# Single and Paired Changes in a Minibinder Against an IS200/IS605 Family Transposase

The target was an IS200/IS605 family transposase from Bacteroidota; the sequence used may be one domain of the full protein. The binder was a minibinder of 72 residues.

Target sequence: MANPYKKVYLHIVFAVKHRQALLGKDWRDKVFAYIAGILNKRGHYSLAVNGYNDHVHIFFDYSCKELISDLVREIKKASNQYIVENIFTKNKFEWHNGYAVFSVGYRDKEIF

Starting binder sequence: DGNEVELRFPVDLKNGKELEFLFVFEKDELDSDVINLMRKLIEEAAEEEKVSKKKLEKLLEKFYKKVKKVLQ

Computed backbone of the complex, before any changes:
Amino acid sequence: MANPYKKVYLHIVFAVKHRQALLGKDWRDKVFAYIAGILNKRGHYSLAVNGYNDHVHIFFDYSCKELISDLVREIKKASNQYIVENIFTKNKFEWHNGYAVFSVGYRDKEIF
Amino acid sequence: DGNEVELRFPVDLKNGKELEFLFVFEKDELDSDVINLMRKLIEEAAEEEKVSKKKLEKLLEKFYKKVKKVLQ
């Protein structure tokens, strides 16, 4: 059984793949909002999603009901499809395969 | 993906708090832009948590040492 008193706040960051389309100023906020929706639909609670032209930064209350690696994979897949389907850019758009996760809290080996 | 690398950095903070980083990336996609982004994330998180400059320097040294091993 999961620890019911544990709040797990995570930051996830990942970047646009080098030498590919960047996040345009006129549409990146739509992508950030879409990512917030993905988090909420999957049972997490989005606190902030922002970034710049080359990365996204996700701050959220993590539900601890799925692996972080699976969540990141789904976010990248769904947001990439969203960008392509809305034709936000004419260039090929890809996220880097890598990501960063960090947290601040009292010692807990189970966060990652 | 068998080319995936994980870099993990726990940092003890005051009063029993802990800042923990996990970087996951493909070995062949680690370039200067990605490395600079990771460094900026470490610096921003450390500043927000008021990590001492000396502790931040040690954390960055450990980060670059691990990055150097990946690039070899």

Every structure and every outcome below was computed by a model that judges interfaces; none was measured in a laboratory.

## Trial 1: Glu20Asn

Glu20 sat on the binder's second strand. Its backbone hydrogen-bonded with the backbone of target Ser103, and its side chain lay against target Phe112. The change to Asn removed the negative charge and shortened the side chain while keeping it polar.

Affinity annotation (Glu20Asn): predicted improvement over the starting design. Asn20 was carried forward into the working design.

The backbone hydrogen bond to Ser103 remained, but the contact with Phe112 was gone. A charged carboxylate gains little from lying beside an aromatic ring, so a neutral side chain may simply have suited this spot better.

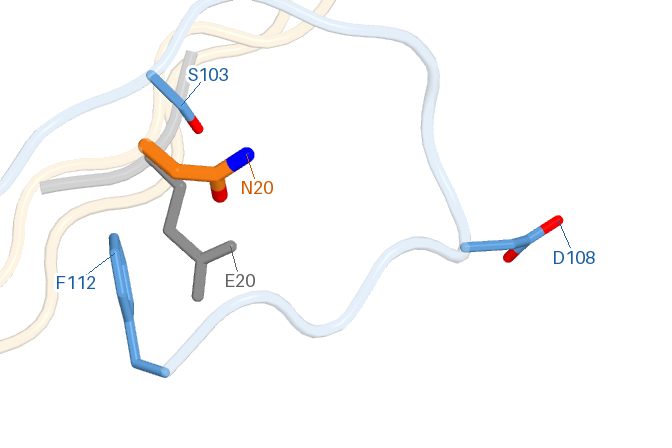
Close-up of Glu20Asn with target residues Ser103, Asp108 and Phe112; the old side chain is gray, the new one orange and the target's residues blue. Each close-up shows one of several predicted models, with close polar atoms joined by dashes; the text follows the consensus of the predictions, so the two can differ.

## Trial 2: Glu29Trp and Asp31His

Two changes were made together in the loop that follows the second strand. Glu29 formed a salt bridge with target Lys17 and also hydrogen-bonded to and lay against target Asn97. Asp31 had no lasting contact with the target. Trp replaced the first acid with a large aromatic group, and His replaced the second with a ring that is neutral or weakly basic.

In this model, Glu29Trp with Asp31His appeared to leave the binder far worse at binding the target. The working design kept Glu29 and Asp31.

Trp29 reached target Ala15, His96 and Gly98 and hydrogen-bonded to His96, while His31 still touched nothing consistently. Binder Glu26 gained a hydrogen bond to Asn97, but Val34 lost its contact with His96 and Leu37 lost Ala15. Giving up the charge pairing with Lys17 probably hurt, though the two changes cannot be separated.

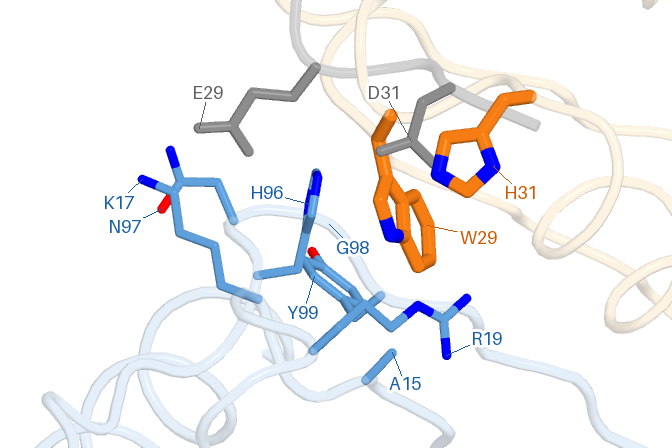
Close-up of Glu29Trp and Asp31His with target residues Ala15, Lys17, Arg19, His96, Asn97, Gly98 and Tyr99.

## Trial 3: Val24Met

Val24, near the end of the second strand, made a backbone-to-backbone hydrogen bond with target Tyr99 and rested its side chain on the same residue. Met is also nonpolar, but it is longer and more flexible.

Looking at Val24Met, the predicted binding verdict was unfavorable. Val24 stayed in the working design.

Met24 kept both the hydrogen bond and the side-chain contact with Tyr99, so the contacts do not account for the decline. One possibility is that a long, flexible chain settles less well here than a compact, branched one.

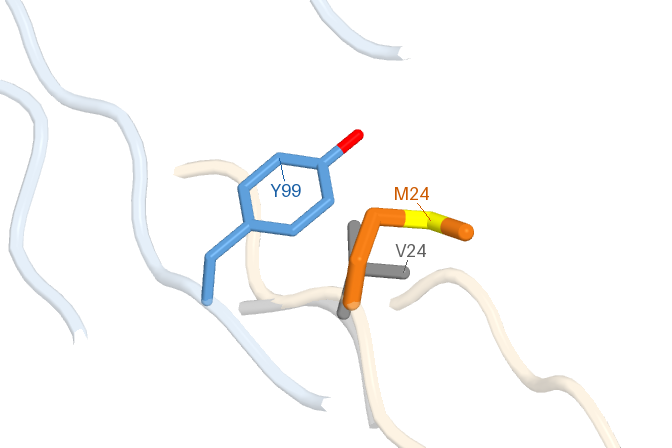
Close-up of Val24Met with target residue Tyr99.

## Trial 4: Phe21Leu

Phe21, in the middle of the second strand, pressed its aromatic ring against target Phe102. Leu kept the position nonpolar but made the side chain smaller and removed the ring.

When Phe21Leu was introduced into the working design, predicted binding to the target improved. Leu21 was carried forward alongside Asn20.

Leu21 still lay against Phe102, and no other contact was recorded as changing. The contacts therefore do not explain the gain; they show only that a smaller nonpolar side chain could cover the same target residue.

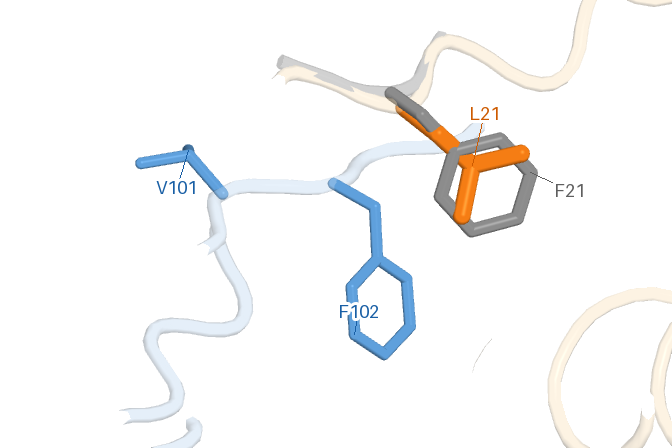
Close-up of Phe21Leu with target residues Val101 and Phe102.

## Trial 5: Glu26Lys and Glu49Asp

These two changes fell on separate parts of the binder. Glu26, on the second strand, made only marginal contact with target Asn97. Glu49, on the first helix, lay against target Val104. Lys reversed the charge at position 26, whereas Asp kept the charge at position 49 on a shorter side chain.

When Glu26Lys and Glu49Asp were introduced into the working design, predicted binding to the target was greatly weakened. Both Glu residues were retained.

Lys26 made a firmer contact with Asn97, but Asp49 no longer held any lasting contact with the target, and nearby Ala45 lost its contact with target Phe102. The shorter acid may not have reached Val104. Because the changes were paired, the decline cannot be assigned to either one.

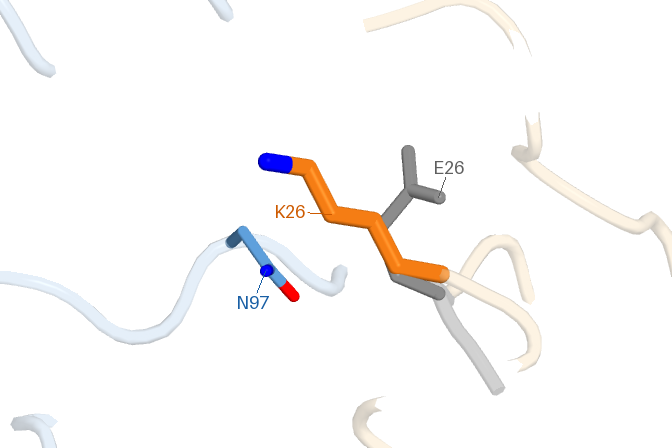
Close-up of Glu26Lys with target residue Asn97.

## Trial 6: Leu22Tyr

Leu22 occupied the second strand, where its backbone hydrogen-bonded with the backbone of target Val101. Tyr substituted a larger aromatic side chain carrying a polar hydroxyl.

Due to Leu22Tyr, the predicted interaction was severely undermined. The working design kept Leu22.

The backbone hydrogen bond survived, and Tyr22 added side-chain contact with Val101. The listed contacts thus give no direct reason for so large a loss. The extra bulk, the hydroxyl or both may have been poorly accommodated.

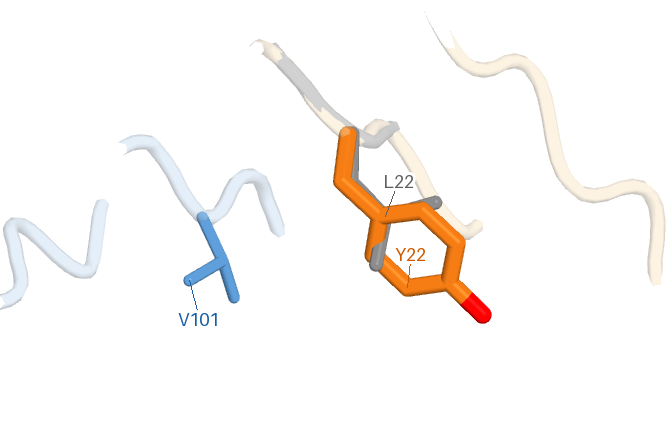
Close-up of Leu22Tyr with target residue Val101.

## Trial 7: Asp12Val

Asp12, on the binder's first strand, formed a salt bridge with target Arg107. Val removed the charge and put a small, branched nonpolar group in its place.

Affinity annotation (Asp12Val): predicted steep decline from the working design. Asp12 was kept.

Val12 made no lasting contact with the target. Losing an acid that had been paired with a basic residue is a plausible contributor, although this one substitution could not show whether the salt bridge itself was essential.

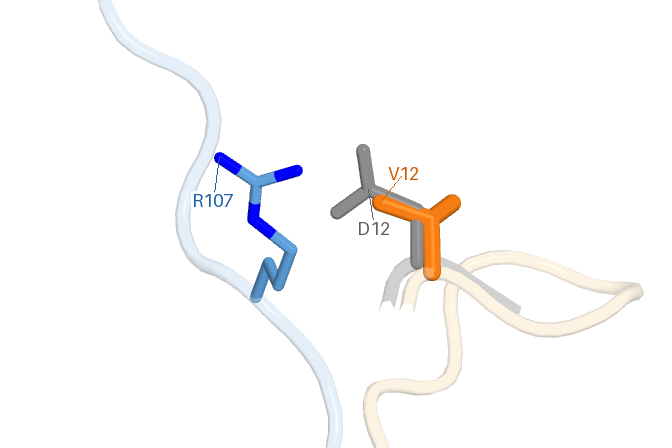
Close-up of Asp12Val with target residue Arg107.

## Trial 8: Phe23Tyr

Phe23, on the second strand, lay against target Ala100. Tyr preserved the aromatic ring and added a single hydroxyl.

In this model, Phe23Tyr appeared to leave the binder far worse at binding the target. The working design retained Phe23.

Tyr23 still met Ala100, but binder Ala45, on the first helix, lost its contact with target Phe102. The ring was present in both versions, so the added polar hydroxyl is the likeliest source of the trouble, perhaps through a poor fit among nonpolar neighbors.

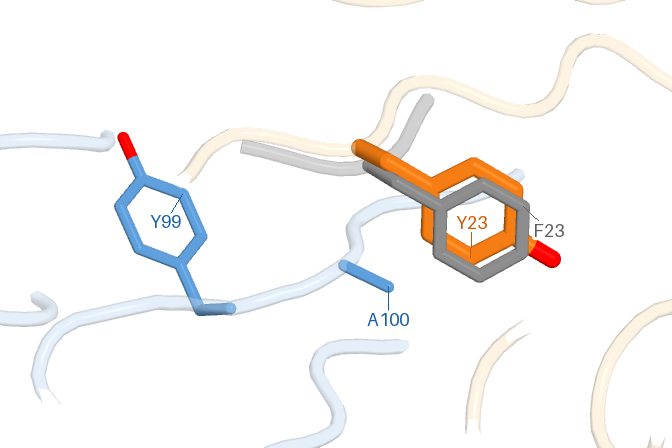
Close-up of Phe23Tyr with target residues Tyr99 and Ala100.

## Trial 9: Glu49Ser

Glu49, on the first helix, had its side chain against target Val104. Ser is much shorter and carries no charge.

Looking at Glu49Ser, the predicted binding verdict was unfavorable. Glu49 remained in the working design.

Ser49 had only a trace of contact with Val104. The likely reason is reach: the longer side chain of Glu could cover Val104 with its carbon chain, and Ser could not.

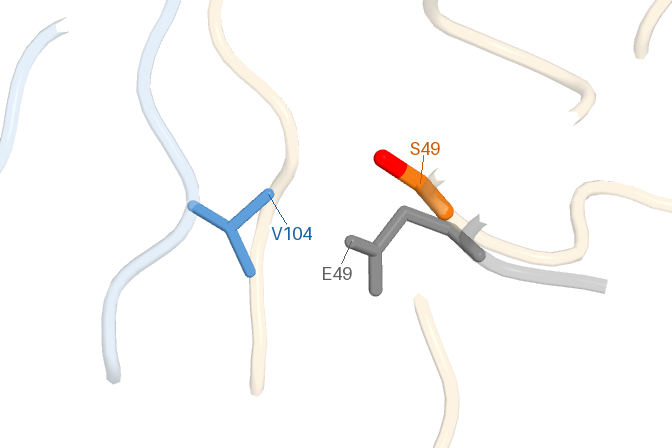
Close-up of Glu49Ser with target residue Val104.

## Trial 10: Asp12Pro and Leu41Val

Asp12, on the first strand, held its salt bridge with target Arg107. Leu41, on the first helix, lay against target Val13. Pro removed the charge at position 12 and brought a rigid backbone, while Val made position 41 shorter and branched nearer the backbone.

When Asp12Pro and Leu41Val were introduced into the working design, predicted binding to the target improved. Both changes were carried forward.

Pro12 had only slight contact with Arg107, so the salt bridge was lost. Val41 met target Val13, Ala100 and Phe102. Elsewhere on the helix, Leu37 gained target Phe14 and Glu44 gained a hydrogen bond to target His57. The wider nonpolar contact around Val41 may have helped, but the pair was not tested separately. The salt bridge from position 12 was evidently not indispensable in this combination.

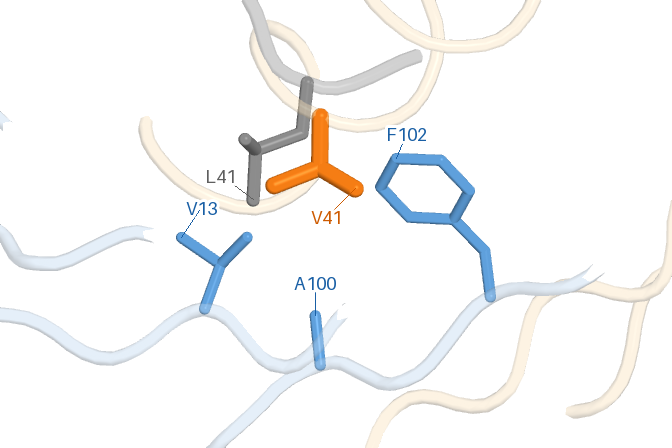
Close-up of Leu41Val with target residues Val13, Ala100 and Phe102.

## Trial 11: Leu21Phe

This change restored the starting residue at position 21, now in the presence of Pro12, Asn20 and Val41. Leu21 lay against target Phe102, and Phe brought back the larger aromatic ring.

When Leu21Phe was introduced into the working design, predicted binding to the target was left essentially unchanged. Leu21 was kept.

Phe21 also rested on Phe102, though binder Lys17 lost its contact with target Val104. Both side chains are nonpolar and both covered Phe102, which may be why the exchange mattered little here. The earlier advantage of Leu therefore appears to depend on the surrounding residues.

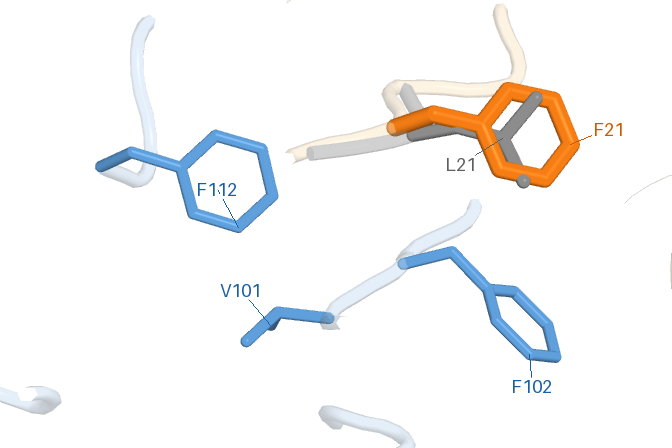
Close-up of Leu21Phe with target residues Val101, Phe102 and Phe112.

## Trial 12: Asn15Gly

Asn15 sat in the loop joining the first two strands and had only marginal contact with target Tyr106. Gly removed the side chain altogether.

Due to Asn15Gly, the predicted interaction was essentially undisturbed. Asn15 stayed in the working design.

Gly15 had the same marginal contact with Tyr106. The Asn side chain had contributed little at the interface, so little was lost with it.

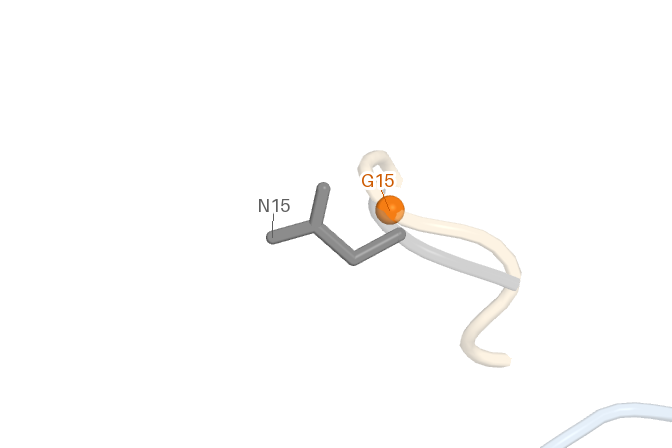
Close-up of Asn15Gly, where no target residue is close enough to be drawn.

## Trial 13: Leu37Phe

Leu37, on the first helix, lay against target Phe14 and Ala15. Phe enlarged the side chain and made it aromatic while keeping it nonpolar.

Affinity annotation (Leu37Phe): predicted improvement over the working design. Phe37 was carried forward.

Phe37 kept Phe14 and Ala15 and added target Val13 and Ala100. The larger ring probably covered more of this nonpolar surface than Leu had.

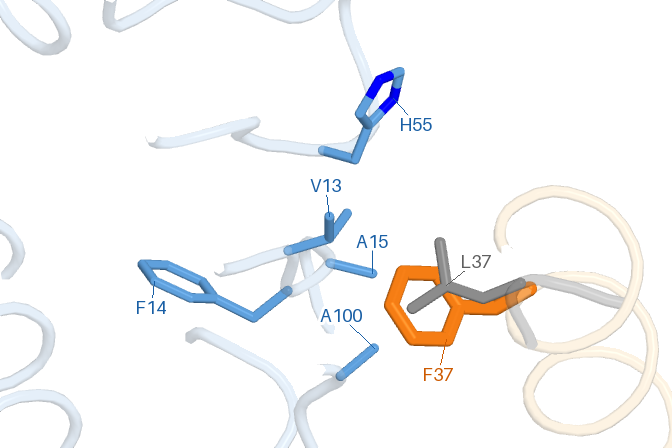
Close-up of Leu37Phe with target residues Val13, Phe14, Ala15, His55 and Ala100.

## Trial 14: Phe25Ser

Phe25, toward the end of the second strand, made only light contact with target Gly98. Ser replaced its large aromatic side chain with a small polar one.

In this model, Phe25Ser appeared to leave the binder worse at binding the target. Phe25 was retained.

Ser25 made light contact with target His96, Asn97 and Gly98. Binder Glu26 also settled against Asn97, and binder Asp33 formed a salt bridge with target Arg19. These gains did not offset the change, which suggests that the large nonpolar group mattered more than its few target contacts implied.

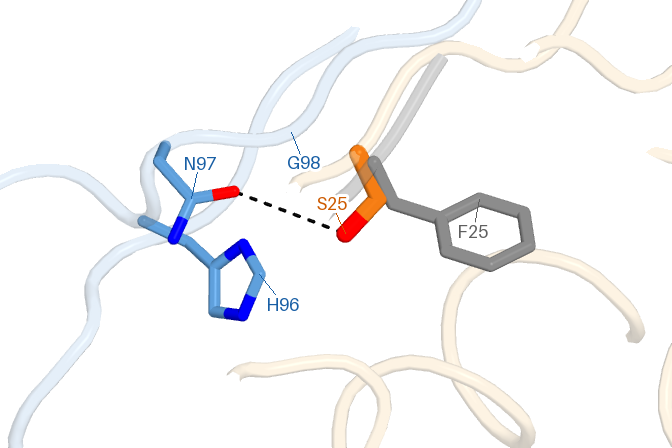
Close-up of Phe25Ser with target residues His96, Asn97 and Gly98.

## Trial 15: Glu18Ser

Glu18, near the start of the second strand, made a backbone-to-backbone hydrogen bond with target Gly105. Its side chain lay against target Arg107 and formed a salt bridge with it. Ser was shorter and uncharged.

Looking at Glu18Ser, the predicted binding verdict was strongly unfavorable. The working design kept Glu18.

The backbone hydrogen bond to Gly105 persisted, but both side-chain interactions with Arg107 disappeared. Loss of the opposite charge facing Arg107 is the most likely reason.

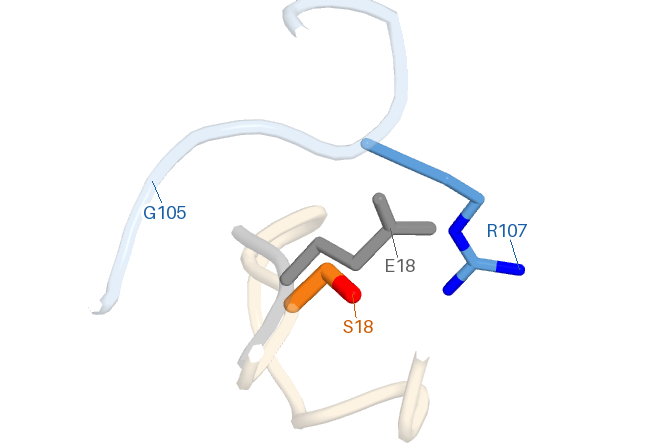
Close-up of Glu18Ser with target residues Gly105 and Arg107.

## Trial 16: Leu19Asn

Leu19, on the second strand, lay against target Phe102. Asn is similar in size but polar.

When Leu19Asn was introduced into the working design, predicted binding to the target declined sharply. Leu19 was kept.

The binder shifted in its modelled position. Asn19 met target Tyr106 instead of Phe102, and Leu22 gained contact with Val101. Leu13 and Lys17 both lost target Val104, and Gly16 lost its backbone hydrogen bond with target Arg107. A polar amide was probably a poor partner for the aromatic surface that Leu19 had covered.

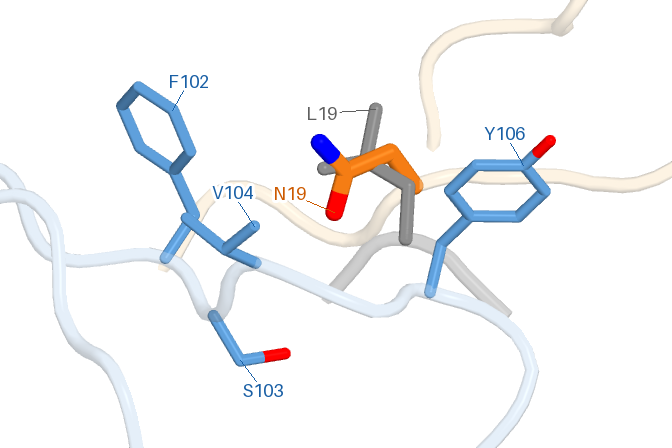
Close-up of Leu19Asn with target residues Phe102, Ser103, Val104 and Tyr106.

## Trial 17: Phe25Ile

Phe25 again started with light contact to target Gly98. Ile kept the position nonpolar but replaced the ring with a smaller, branched side chain.

When Phe25Ile was introduced into the working design, predicted binding to the target was weakened. Phe25 remained.

Ile25 had the same light contact with Gly98, so the target contacts do not explain the decline. Since both Ser and Ile fell short, the size or aromatic character of Phe may be what counts at this position.

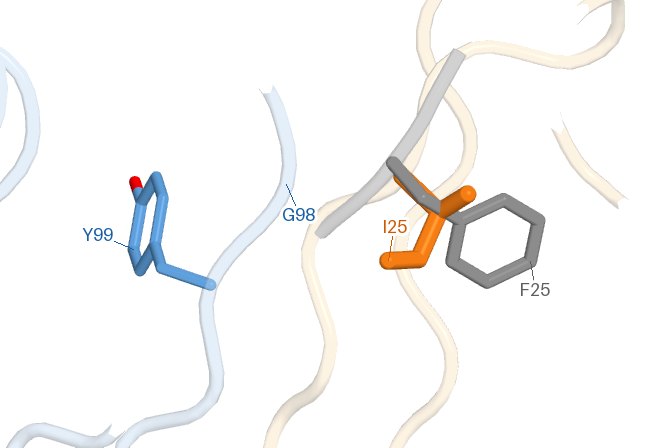
Close-up of Phe25Ile with target residues Gly98 and Tyr99.

## Trial 18: Gly16Tyr

Gly16, in the loop between the first two strands, made a backbone-to-backbone hydrogen bond with target Arg107. Tyr added a large aromatic side chain where there had been none.

Due to Gly16Tyr, the predicted interaction was undermined. Gly16 was retained.

The hydrogen bond with Arg107 remained, and binder Asp33 gained a salt bridge with target Arg19. The contacts therefore leave the decline unexplained; Tyr's bulk, or the loss of glycine's flexibility, may have strained the loop.

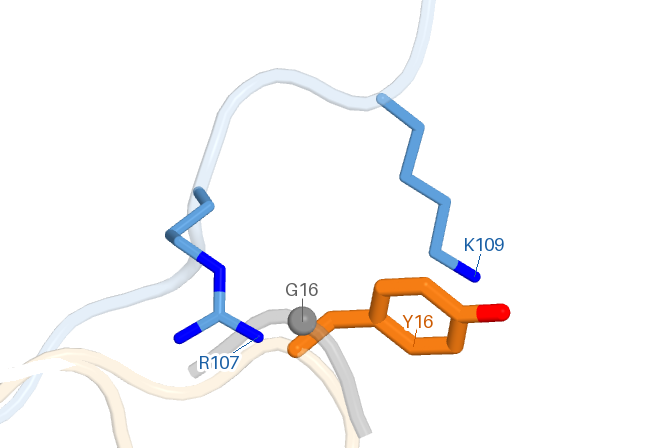
Close-up of Gly16Tyr with target residues Arg107 and Lys109.

## The Best Design

The best design overall was the one reached with Leu37Phe. It combined Asp12Pro, Glu20Asn, Phe21Leu, Leu37Phe and Leu41Val, and its predicted binding was far better than that of the starting design.

Final binder sequence: DGNEVELRFPVPLKNGKELNLLFVFEKDELDSDVINFMRKVIEEAAEEEKVSKKKLEKLLEKFYKKVKKVLQ

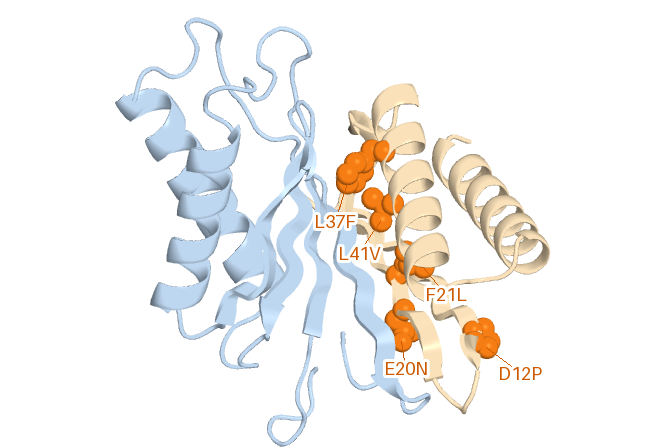
The whole final complex, with the target pale blue, the binder pale orange and the side chains that differ from the start shown as orange spheres.

## What This Target Wants From a Binder

The predictions favor a binder strand that pairs with the target's strand from Tyr99 to Gly105. Binder positions 18, 20, 22 and 24 supply the backbone hydrogen bonds. These bonds survived every substitution made at those positions, even unfavorable ones, so strand pairing alone was not enough.

Side chains on that strand have distinct needs. Position 18 favors Glu, opposite target Arg107. Position 19 favors nonpolar Leu over Asn, and position 23 favors Phe without an added hydroxyl. Position 21 accepts Leu or Phe against Phe102, with the preference depending on context. Leu at 22 and Val at 24 outperformed the larger residues tried, while neutral Asn suited 20 better than Glu. Phe at 25 is worth keeping despite its light target contact.

On the helix, the predictions favor a large nonpolar residue at 37, where Phe covers Val13, Phe14, Ala15 and Ala100. Val at 41 is promising but was tested only with Pro12. Glu at 49 reaches Val104 better than Ser; Asp there was tried only alongside another change.

In the loops, Gly16 is better left small, and position 15 tolerates either Asn or Gly. Glu29 seems worth keeping near Lys17 and Asn97, although its replacement was tested only together with a change at 31. At position 12, Val was unfavorable and Pro was acceptable in combination with Val41, so an acid there is not strictly required.

The main things to avoid are polar groups against Phe102 and Ala100, loss of the acid facing Arg107, and added bulk on the strand or in its tight loop. New contacts alone are a poor guide: several changes gained them and were still predicted to bind less well.